# Nanobody replacements against a Desulfoluna acyl-CoA N-acyltransferase

The target is an acyl-CoA N-acyltransferase from Desulfoluna, possibly a single domain of the full protein. The binder is a nanobody of 118 residues. All structures and changes in binding described here are computed, not measured in a laboratory.

Target sequence: MAEMTIREARVQDADTLADMIRLSHRDVAERFDLTKENCPKHPSFCLDSWVQADFQRGVRYFFLDTDGSPSGCMALERASDQEMYVERLSVLPHRRRCGAGIRLVAHALGEAANLGVDTLGIGIISEFSELKAWYRSLGFETESVKHFDHLPFEVCFMKRWVPVTV

Starting nanobody: QVQLVESGGGLVQPGGSLRLSCAASGFLLRNYDMNWYRQVPGQGLEWVTSIDTQGDTKYADSVKGRFTVSRDNPKSTVSLQMNSLKPEDTGVYYCMAKAVRIYAPAHWGQGTQVTVSS

Modelled complex:
């Protein structure tokens, strides 16, 4: 049975985080024809400098380790006093379908609860029906669907309520 | 209840100065690149200046050396110091917040009037 643990990343991990984010999102970019020209900020193009800048503004990163090796990661960004977002949720392709994403989202909910935040949010490519259904199975509900002039797709924003800490 | 509120506009003589302020609420300013735009009569909406989350600034050529943008993330404010004002600087000035995260809405203020006239 694979053993999964979560640990907080540090700024010196930026290279490893960026590599993992790129590899984990490459198939999404291919599926939706995303390039540096039409969607330059897509996670499949992540640079270590983006991760370093995120750390500098207070974003927290977490690794998921499987059997002692990094197999996934995510970023947690506090958007307001009431909202936290999961960004760049990443699971390496060969480690998928083992509950890694569920463990990362569960950790995000725990961190949000510790901070007293009301909601945990995400944004996804609206046409990515499988990912939308997956988030829905984790208790997220669609908040809105929006068009942005700088993106070649509509964005589906989803959120879920954070459990109150006892 | 995200909000951006500009203030500090008014009437000033050519060569004078104004300081605009943009107060943000309902979101954390540190996560946003901040911008000033202006609506100049007869010319449409034009970009004036930006300050990113790292504090790096950019200016339109027409305002370089005269305008200075700054941010105070703990106070949730952005300021625009405008010196050596000219009649062509007349317009409605808007503050705009653009999130660093890829899937986030931009936020616009309602604007403040700046009039440079002798």
């Amino acid at each position: 049975m694979a053993e999964m643990t979560i640990r907080e990343a540090r700024v010196q991990d930026a290279d490893t985080l960026a590599d993992m984010i790129r590899l984990s999102h490459r198939d999404v970019a291919e599926r939706f024809d995303l390039t540096k020209e039409n969607c330059p900020k897509h996670p499949s193009f992540c640079l270590d400098s983006w991760v370093q800048a995120d750390f500098q503004r207070g974003v927290r990163y977490f690794f998921l380790d499987t059997d002692g090796s990094p197999s996934g990661c995510m970023a947690l960004e506090r958007a307001s006093d009431q909202e936290m977002y999961v960004e760049r949720l990443s699971v390496l392709p060969h480690r998928r379908r083992c509950g890694a994403g569920i463990r990362l989202v569960a950790h995000a909910l725990g961190e949000a609860a510790n901070l007293g935040v009301d909601t945990l949010g995400i944004g996804i490519i609206s046409e990515f029906s499988e990912l939308k259904a997956w988030y829905r199975s984790l208790g997220f509900e669609t908040e809105s669907v929006k068009h942005f002039d700088h993106l070649p797709f509509e964005v589906c924003f989803m959120k879920r309520w954070v459990p109150v800490t006892v | 209840q995200v909000q951006l509120v500009e203030s500090g506009g008014g009437l000033v003589q050519p060569g004078g100065s104004l300081r605009l302020s943009c107060a943000a609420s309902g979101f954390l300013l540190r996560n946003y690149d901040m911008n000033w735009y202006r609506q100049v009569p007869g010319q449409g909406l034009e970009w004036v200046t930006s300050i990113d989350t790292q504090g790096d600034t950019k200016y339109a050529d027409s305002v370089k050396g005269r305008f200075t943008v700054s941010r105070d993330n703990p106070k949730s404010t952005v300021s625009l110091q405008m010196n050596s004002l000219k009649p062509e600087d007349t317009g409605v000035y808007y503050c705009m917040a653009k999130a660093v995260r890829i899937y986030a809405p931009a936020h616009w203020g309602q604007g403040t009037q700046v009039t440079v006239s002798s």

Both chains are numbered sequentially, without an antibody numbering scheme. The target site has a polar side, with helix residues Q56 and R57 and strand residues E77 and R78, followed by a loop from A79 to D81. It also has a largely hydrophobic patch formed by G123, F148, L151, F153, V155 and F157. The starting nanobody meets the polar side with CDR1 and CDR2, while CDR3 spans both regions.

Every replacement is in the binder, and each variant is made from, and compared with, the best design so far.

## T to A at position 53, A to G at position 104

Shrinking these CDR2 and CDR3 residues together gives a better predicted binder, and both replacements are carried forward. Position 53 grazes target R57 before and after, while G104 lightly touches target F157 as well as F148. Elsewhere, binder N31 and Q54 lose hydrogen bonds to target E77 and Q56, respectively, and binder Y103 loses its packing against target L151. These contacts do not explain the gain, and neither replacement can be credited alone.

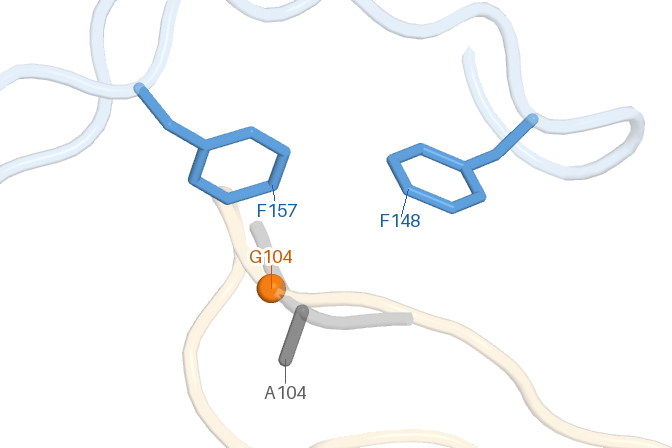
A to G at position 104 near target F148 and F157, with the old side chain in gray, the new one in orange and target residues in blue. Only one of the repeated predictions is pictured each time, with dashes for its possible hydrogen bonds; the text counts only contacts that most of the models share.

## A to K at position 53

Lysine at this CDR2 position is predicted to be strongly deleterious. The alanine sits at the edge of target R57, and with lysine no reliable complex is predicted. A long, positive side chain beside an arginine may bring both crowding and repulsion. Alanine stays.

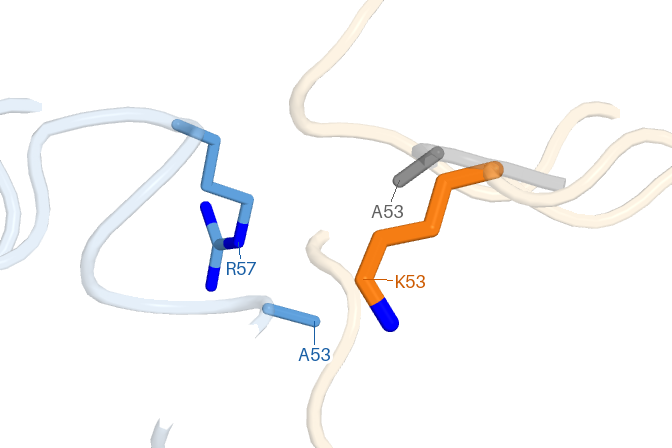
A to K at position 53, with target A53 and R57.

## K to S at position 98

This CDR3 replacement makes a poorer predicted binder. Binder K98 rests against target H150, whereas serine keeps no consistent contact with the target. The shorter side chain probably cannot reach the histidine, and lysine is retained.

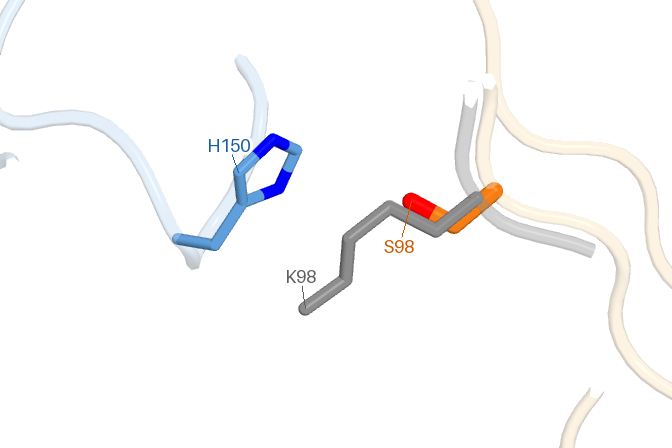
K to S at position 98, with target H150.

## Q to S at position 54

Serine here in CDR2 is predicted to be neutral. Binder Q54 lies against target A53, which serine only brushes. Giving up most of that contact costs little, suggesting that it is peripheral. The best design so far keeps glutamine.

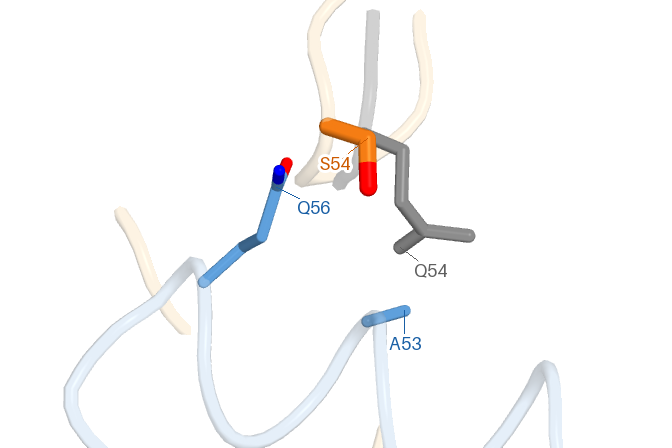
Q to S at position 54, with target A53 and Q56.

## F to A at position 27, N to H at position 31, G to I at position 104

Combining these CDR1 and CDR3 replacements yields a much poorer predicted binder, and none is kept. Binder N31 had hydrogen-bonded to target R57 and the R78 backbone while lying against E77. Binder F27 and G104 had made only glancing contacts. The variant has no dependable binding geometry. Histidine may disrupt the hydrogen bonds, isoleucine may crowd CDR3, or losing the phenylalanine may loosen CDR1.

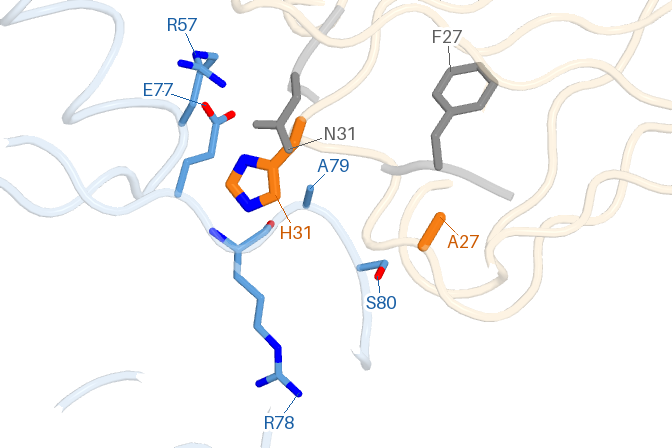
N to H at position 31 and F to A at position 27, with target R57, E77, R78, A79 and S80.

## N to Q at position 31

Lengthening this CDR1 amide is predicted to be beneficial, and Q31 joins the best design so far. It preserves the asparagine's hydrogen bonds to target R57 and the R78 backbone, along with the packing against E77. It also adds a hydrogen bond to the R57 backbone. The extra methylene plausibly lets the same polar group reach backbone on both the helix and the strand.

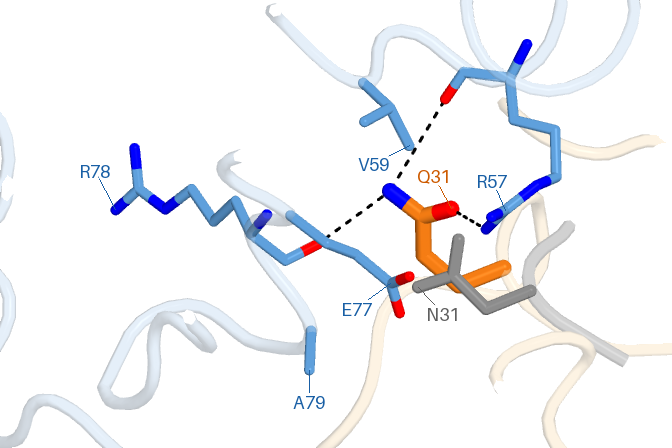
N to Q at position 31, with target R57, V59, E77, R78 and A79.

## P to V at position 105

With valine at this CDR3 position, the design is a much poorer predicted binder. Binder P105 only skims target F148, yet the variant cannot be placed on the target with confidence. So light a contact does not explain the loss. Proline may help shape the loop in this sequence, where it follows a flexible glycine, and it stays for now.

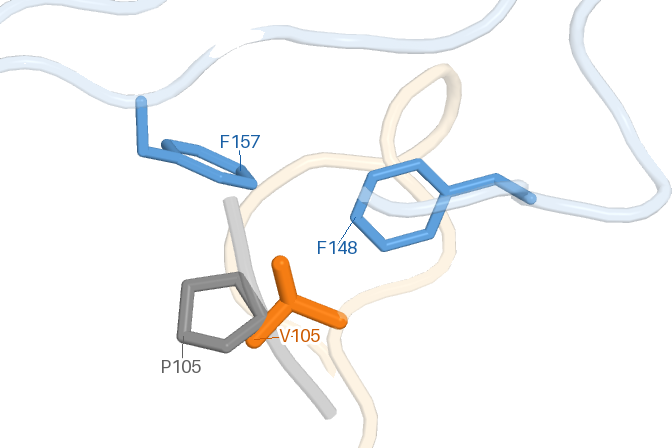
P to V at position 105, with the variant laid onto the earlier design's pose near target F148 and F157.

## Y to R at position 103

Arginine in place of this CDR3 tyrosine is predicted to be strongly deleterious and is not adopted. In the best design so far, binder Y103 nestles against target G123, L151, F153, V155 and F157. With arginine, no convincing complex emerges. A flat aromatic ring suits this nonpolar patch, whereas a charged group would probably be costly to bury there.

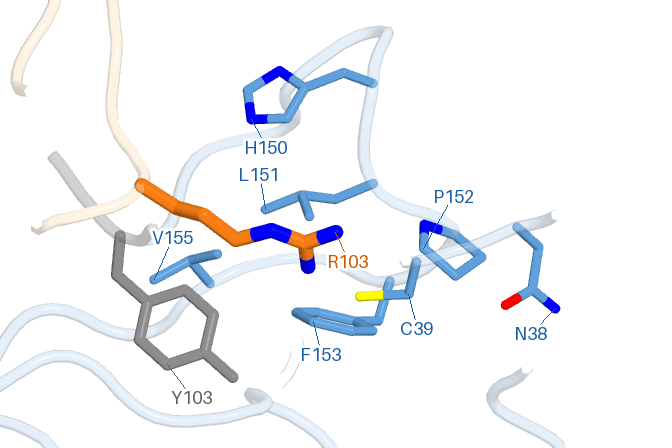
Y to R at position 103, with the variant laid onto the earlier design's pose near target H150, L151, F153 and V155.

## L to E at position 28

An acidic residue at this CDR1 position gives a much poorer predicted binder, so leucine remains. Binder L28 covers target R78, A79 and S80, and its backbone hydrogen-bonds to that of A79. Glutamate keeps that bond and the A79 and S80 contacts, but loses R78 and puts a negative charge near target D81. Binder R30 and Q31 also lose their hydrogen bonds to the target R57 backbone. Repulsion from D81 may unsettle this whole stretch of CDR1.

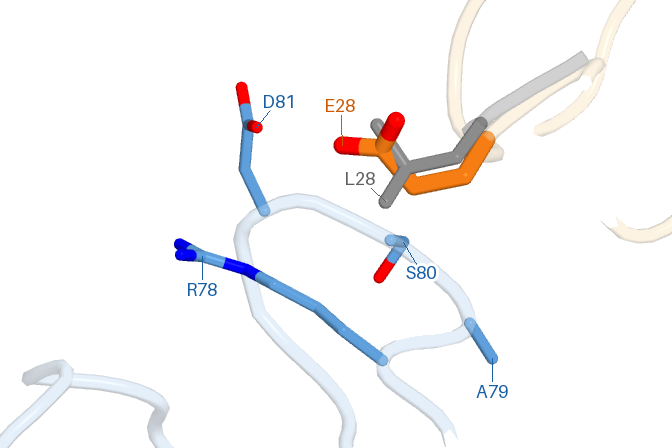
L to E at position 28, with target R78, A79, S80 and D81.

## L to Y at position 28, R to G at position 101, G to A at position 104

Together, these CDR1 and CDR3 replacements are predicted to be strongly deleterious, and all are dropped. Binder R101 had formed a salt bridge with target E77 and lain against Y85 and E87, none of which glycine's missing side chain could reproduce. That is a plausible cause, but the variant's placement is too uncertain to show it, and Y28 and A104 may also contribute.

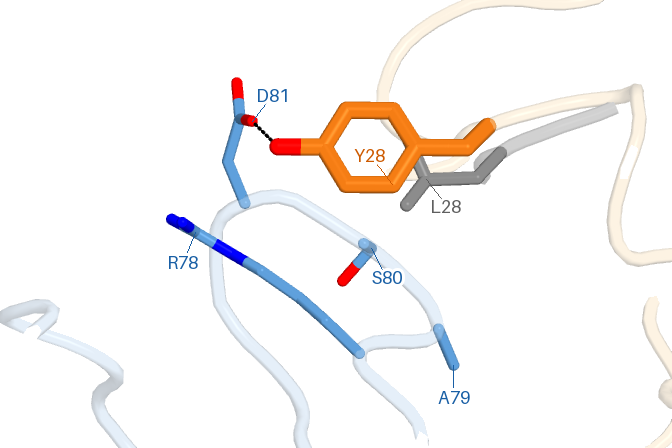
L to Y at position 28, with target R78, A79, S80 and D81.

## K to P at position 98, I to Y at position 102, Y to W at position 103

This reworking of CDR3 produces a much poorer predicted binder and is set aside. Beforehand, binder K98 grazes target H150, I102 rests on target K41 and L151, and Y103 occupies the hydrophobic patch. Afterwards there is no trustworthy model of the complex. Larger neighboring rings may not fit, or proline may distort the loop's base.

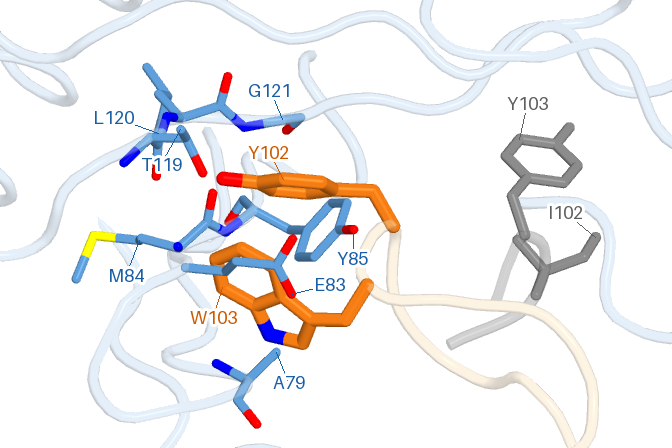
Y to W at position 103 and I to Y at position 102, with the variant laid onto the earlier design's pose near target E83, M84, Y85 and G121.

## G to P at position 26, F to D at position 27, I to S at position 102

The variant with these CDR1 and CDR3 replacements is a much poorer predicted binder, and none is retained. Binder G26 and F27 had only skirted the target loop around S80, while I102 had supplied nonpolar contact with target K41 and L151. The new binding geometry is unresolved. Proline and aspartate could reshape CDR1, and serine removes hydrophobic bulk, but these effects cannot be separated.

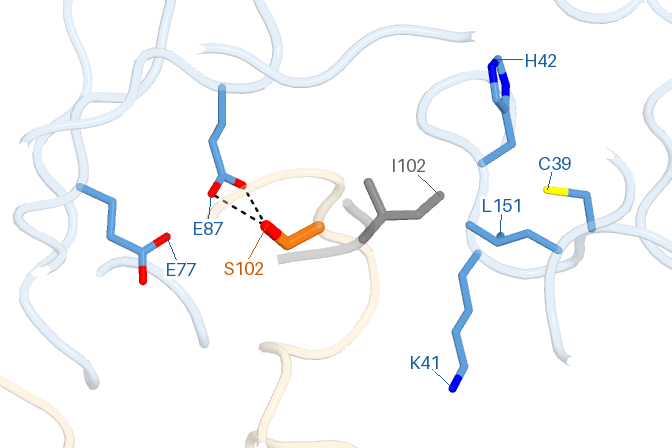
I to S at position 102, with target K41, H42, E77, E87 and L151.

## G to S at position 104

Serine at this CDR3 position is predicted to be beneficial and is carried forward. Glycine lightly touches target F148 and F157, serine touches only F148, and binder I102 loses its packing against target L151. The contacts therefore do not account for the improvement. Serine may steady the loop next to binder Y103, since it allows fewer backbone conformations than glycine.

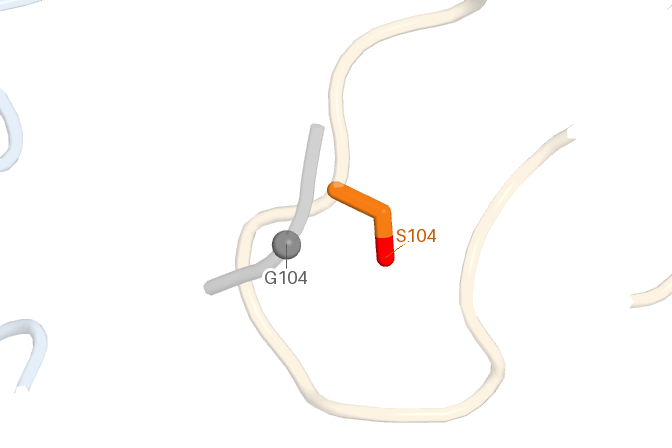
G to S at position 104, with no target residue close enough to be drawn.

## Y to F at position 103, S to A at position 104

Removing the hydroxyl from each of these CDR3 residues is predicted to be strongly deleterious. Binder F103 keeps the tyrosine's contacts and adds target I124, while A104 brushes target F157 as well as F148. Nothing in those contacts explains the loss. One or both hydroxyls may matter for loop shape or solvation, and Y103 and S104 both stay.

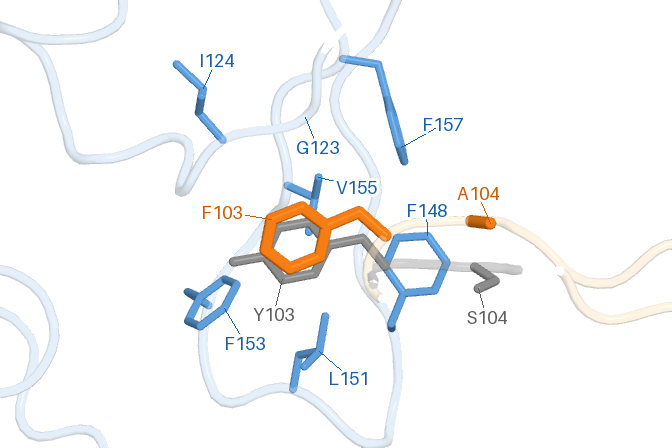
Y to F at position 103 and S to A at position 104, with target G123, I124, F148, L151, F153, V155 and F157.

## L to F at position 28, Y to N at position 32, P to V at position 105

These CDR1 and CDR3 replacements together make a better predicted binder, and all are kept. Binder F28 preserves the leucine's contacts, including the backbone hydrogen bond to target A79, and extends to D81 without bringing a charge. Position 32 has no lasting target contact before or after. Binder V105 lies against target K146, whereas proline lay against F148.

The broader ring at position 28 may help, but no replacement is isolated here. Valine at position 105 was strongly deleterious in the earlier prediction, so its effect appears to depend on the surrounding sequence, which now includes S104.

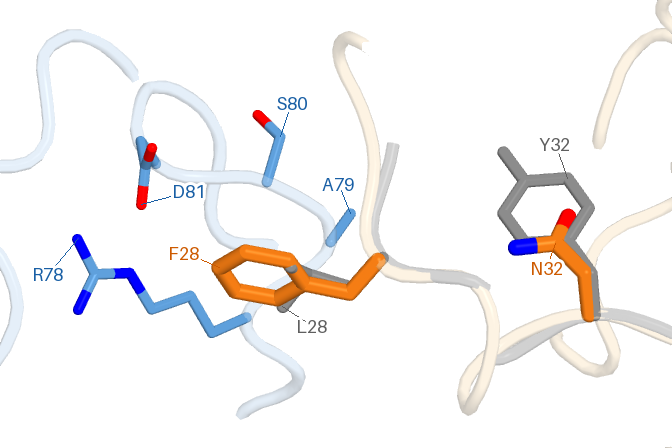
L to F at position 28 and Y to N at position 32, with target R78, A79, S80 and D81.

## F to Y at position 27, F to M at position 28

Changing both CDR1 phenylalanines gives a much poorer predicted binder, so both are retained. Binder F27 had only grazed target A79 and S80, while F28 had covered R78 through D81. The variant finds no well-defined position on the target. Flexible methionine may cover that stretch less well, or the added hydroxyl at position 27 may disturb CDR1.

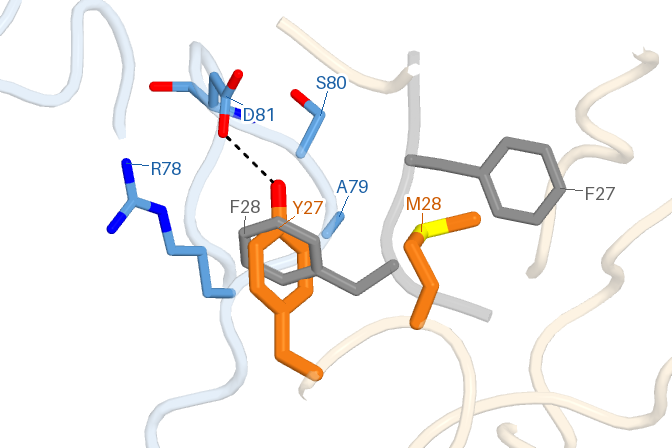
F to M at position 28 and F to Y at position 27, with target R78, A79, S80 and D81.

## F to Q at position 28, R to H at position 101, V to Y at position 105

This combination across CDR1 and CDR3 is predicted to be strongly deleterious and is not kept. It removes the binder's ring from target R78 through D81, replaces the arginine paired with target E77, and enlarges the residue beside target K146. The resulting complex is too uncertain to interpret. Histidine, shorter and mostly uncharged, is unlikely to maintain the salt bridge, though any of the replacements could be responsible.

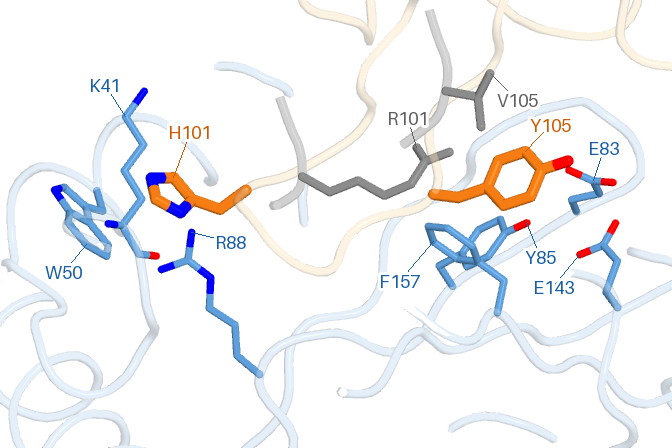
R to H at position 101 and V to Y at position 105, with target K41, E83, Y85, R88 and F157.

## The final design

The best design overall carries F28, Q31, N32, A53, S104 and V105 in place of the starting residues. It is a much better predicted binder than the starting nanobody, and its interface is modelled with confidence.

Final nanobody: QVQLVESGGGLVQPGGSLRLSCAASGFFLRQNDMNWYRQVPGQGLEWVTSIDAQGDTKYADSVKGRFTVSRDNPKSTVSLQMNSLKPEDTGVYYCMAKAVRIYSVAHWGQGTQVTVSS

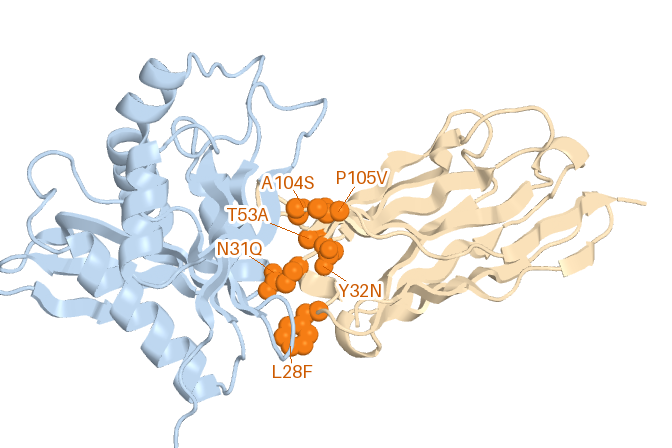
The final complex, with the target in pale blue, the binder in pale orange and side chains that differ from the start as orange spheres.

## What this target wants from a binder

In CDR1, the predictions favor a hydrophobic residue at position 28, leucine or phenylalanine, lying along the target stretch that begins at R78. They prefer glutamine to asparagine at position 31, where it hydrogen-bonds to target R57 and the backbones of R57 and R78. Binder R30 also bonds to the R57 backbone, though it was never varied.

In CDR3, they favor tyrosine at position 103 on the hydrophobic patch, followed by serine at position 104. Binder R101 pairs with target E77, I102 rests on target K41, and V100 lies against target R57. These are worth preserving, although R101 and I102 were changed only in combinations and V100 not at all. Lysine is preferred to serine at position 98, even without a firm contact in the final model, while CDR2 position 54 tolerates serine.

The predictions disfavor glutamate at position 28 near target D81, lysine at position 53 near target R57, and arginine at position 103. They also disfavor removing both hydroxyls at positions 103 and 104. Valine at position 105 is supported only in the company of the final design's other replacements.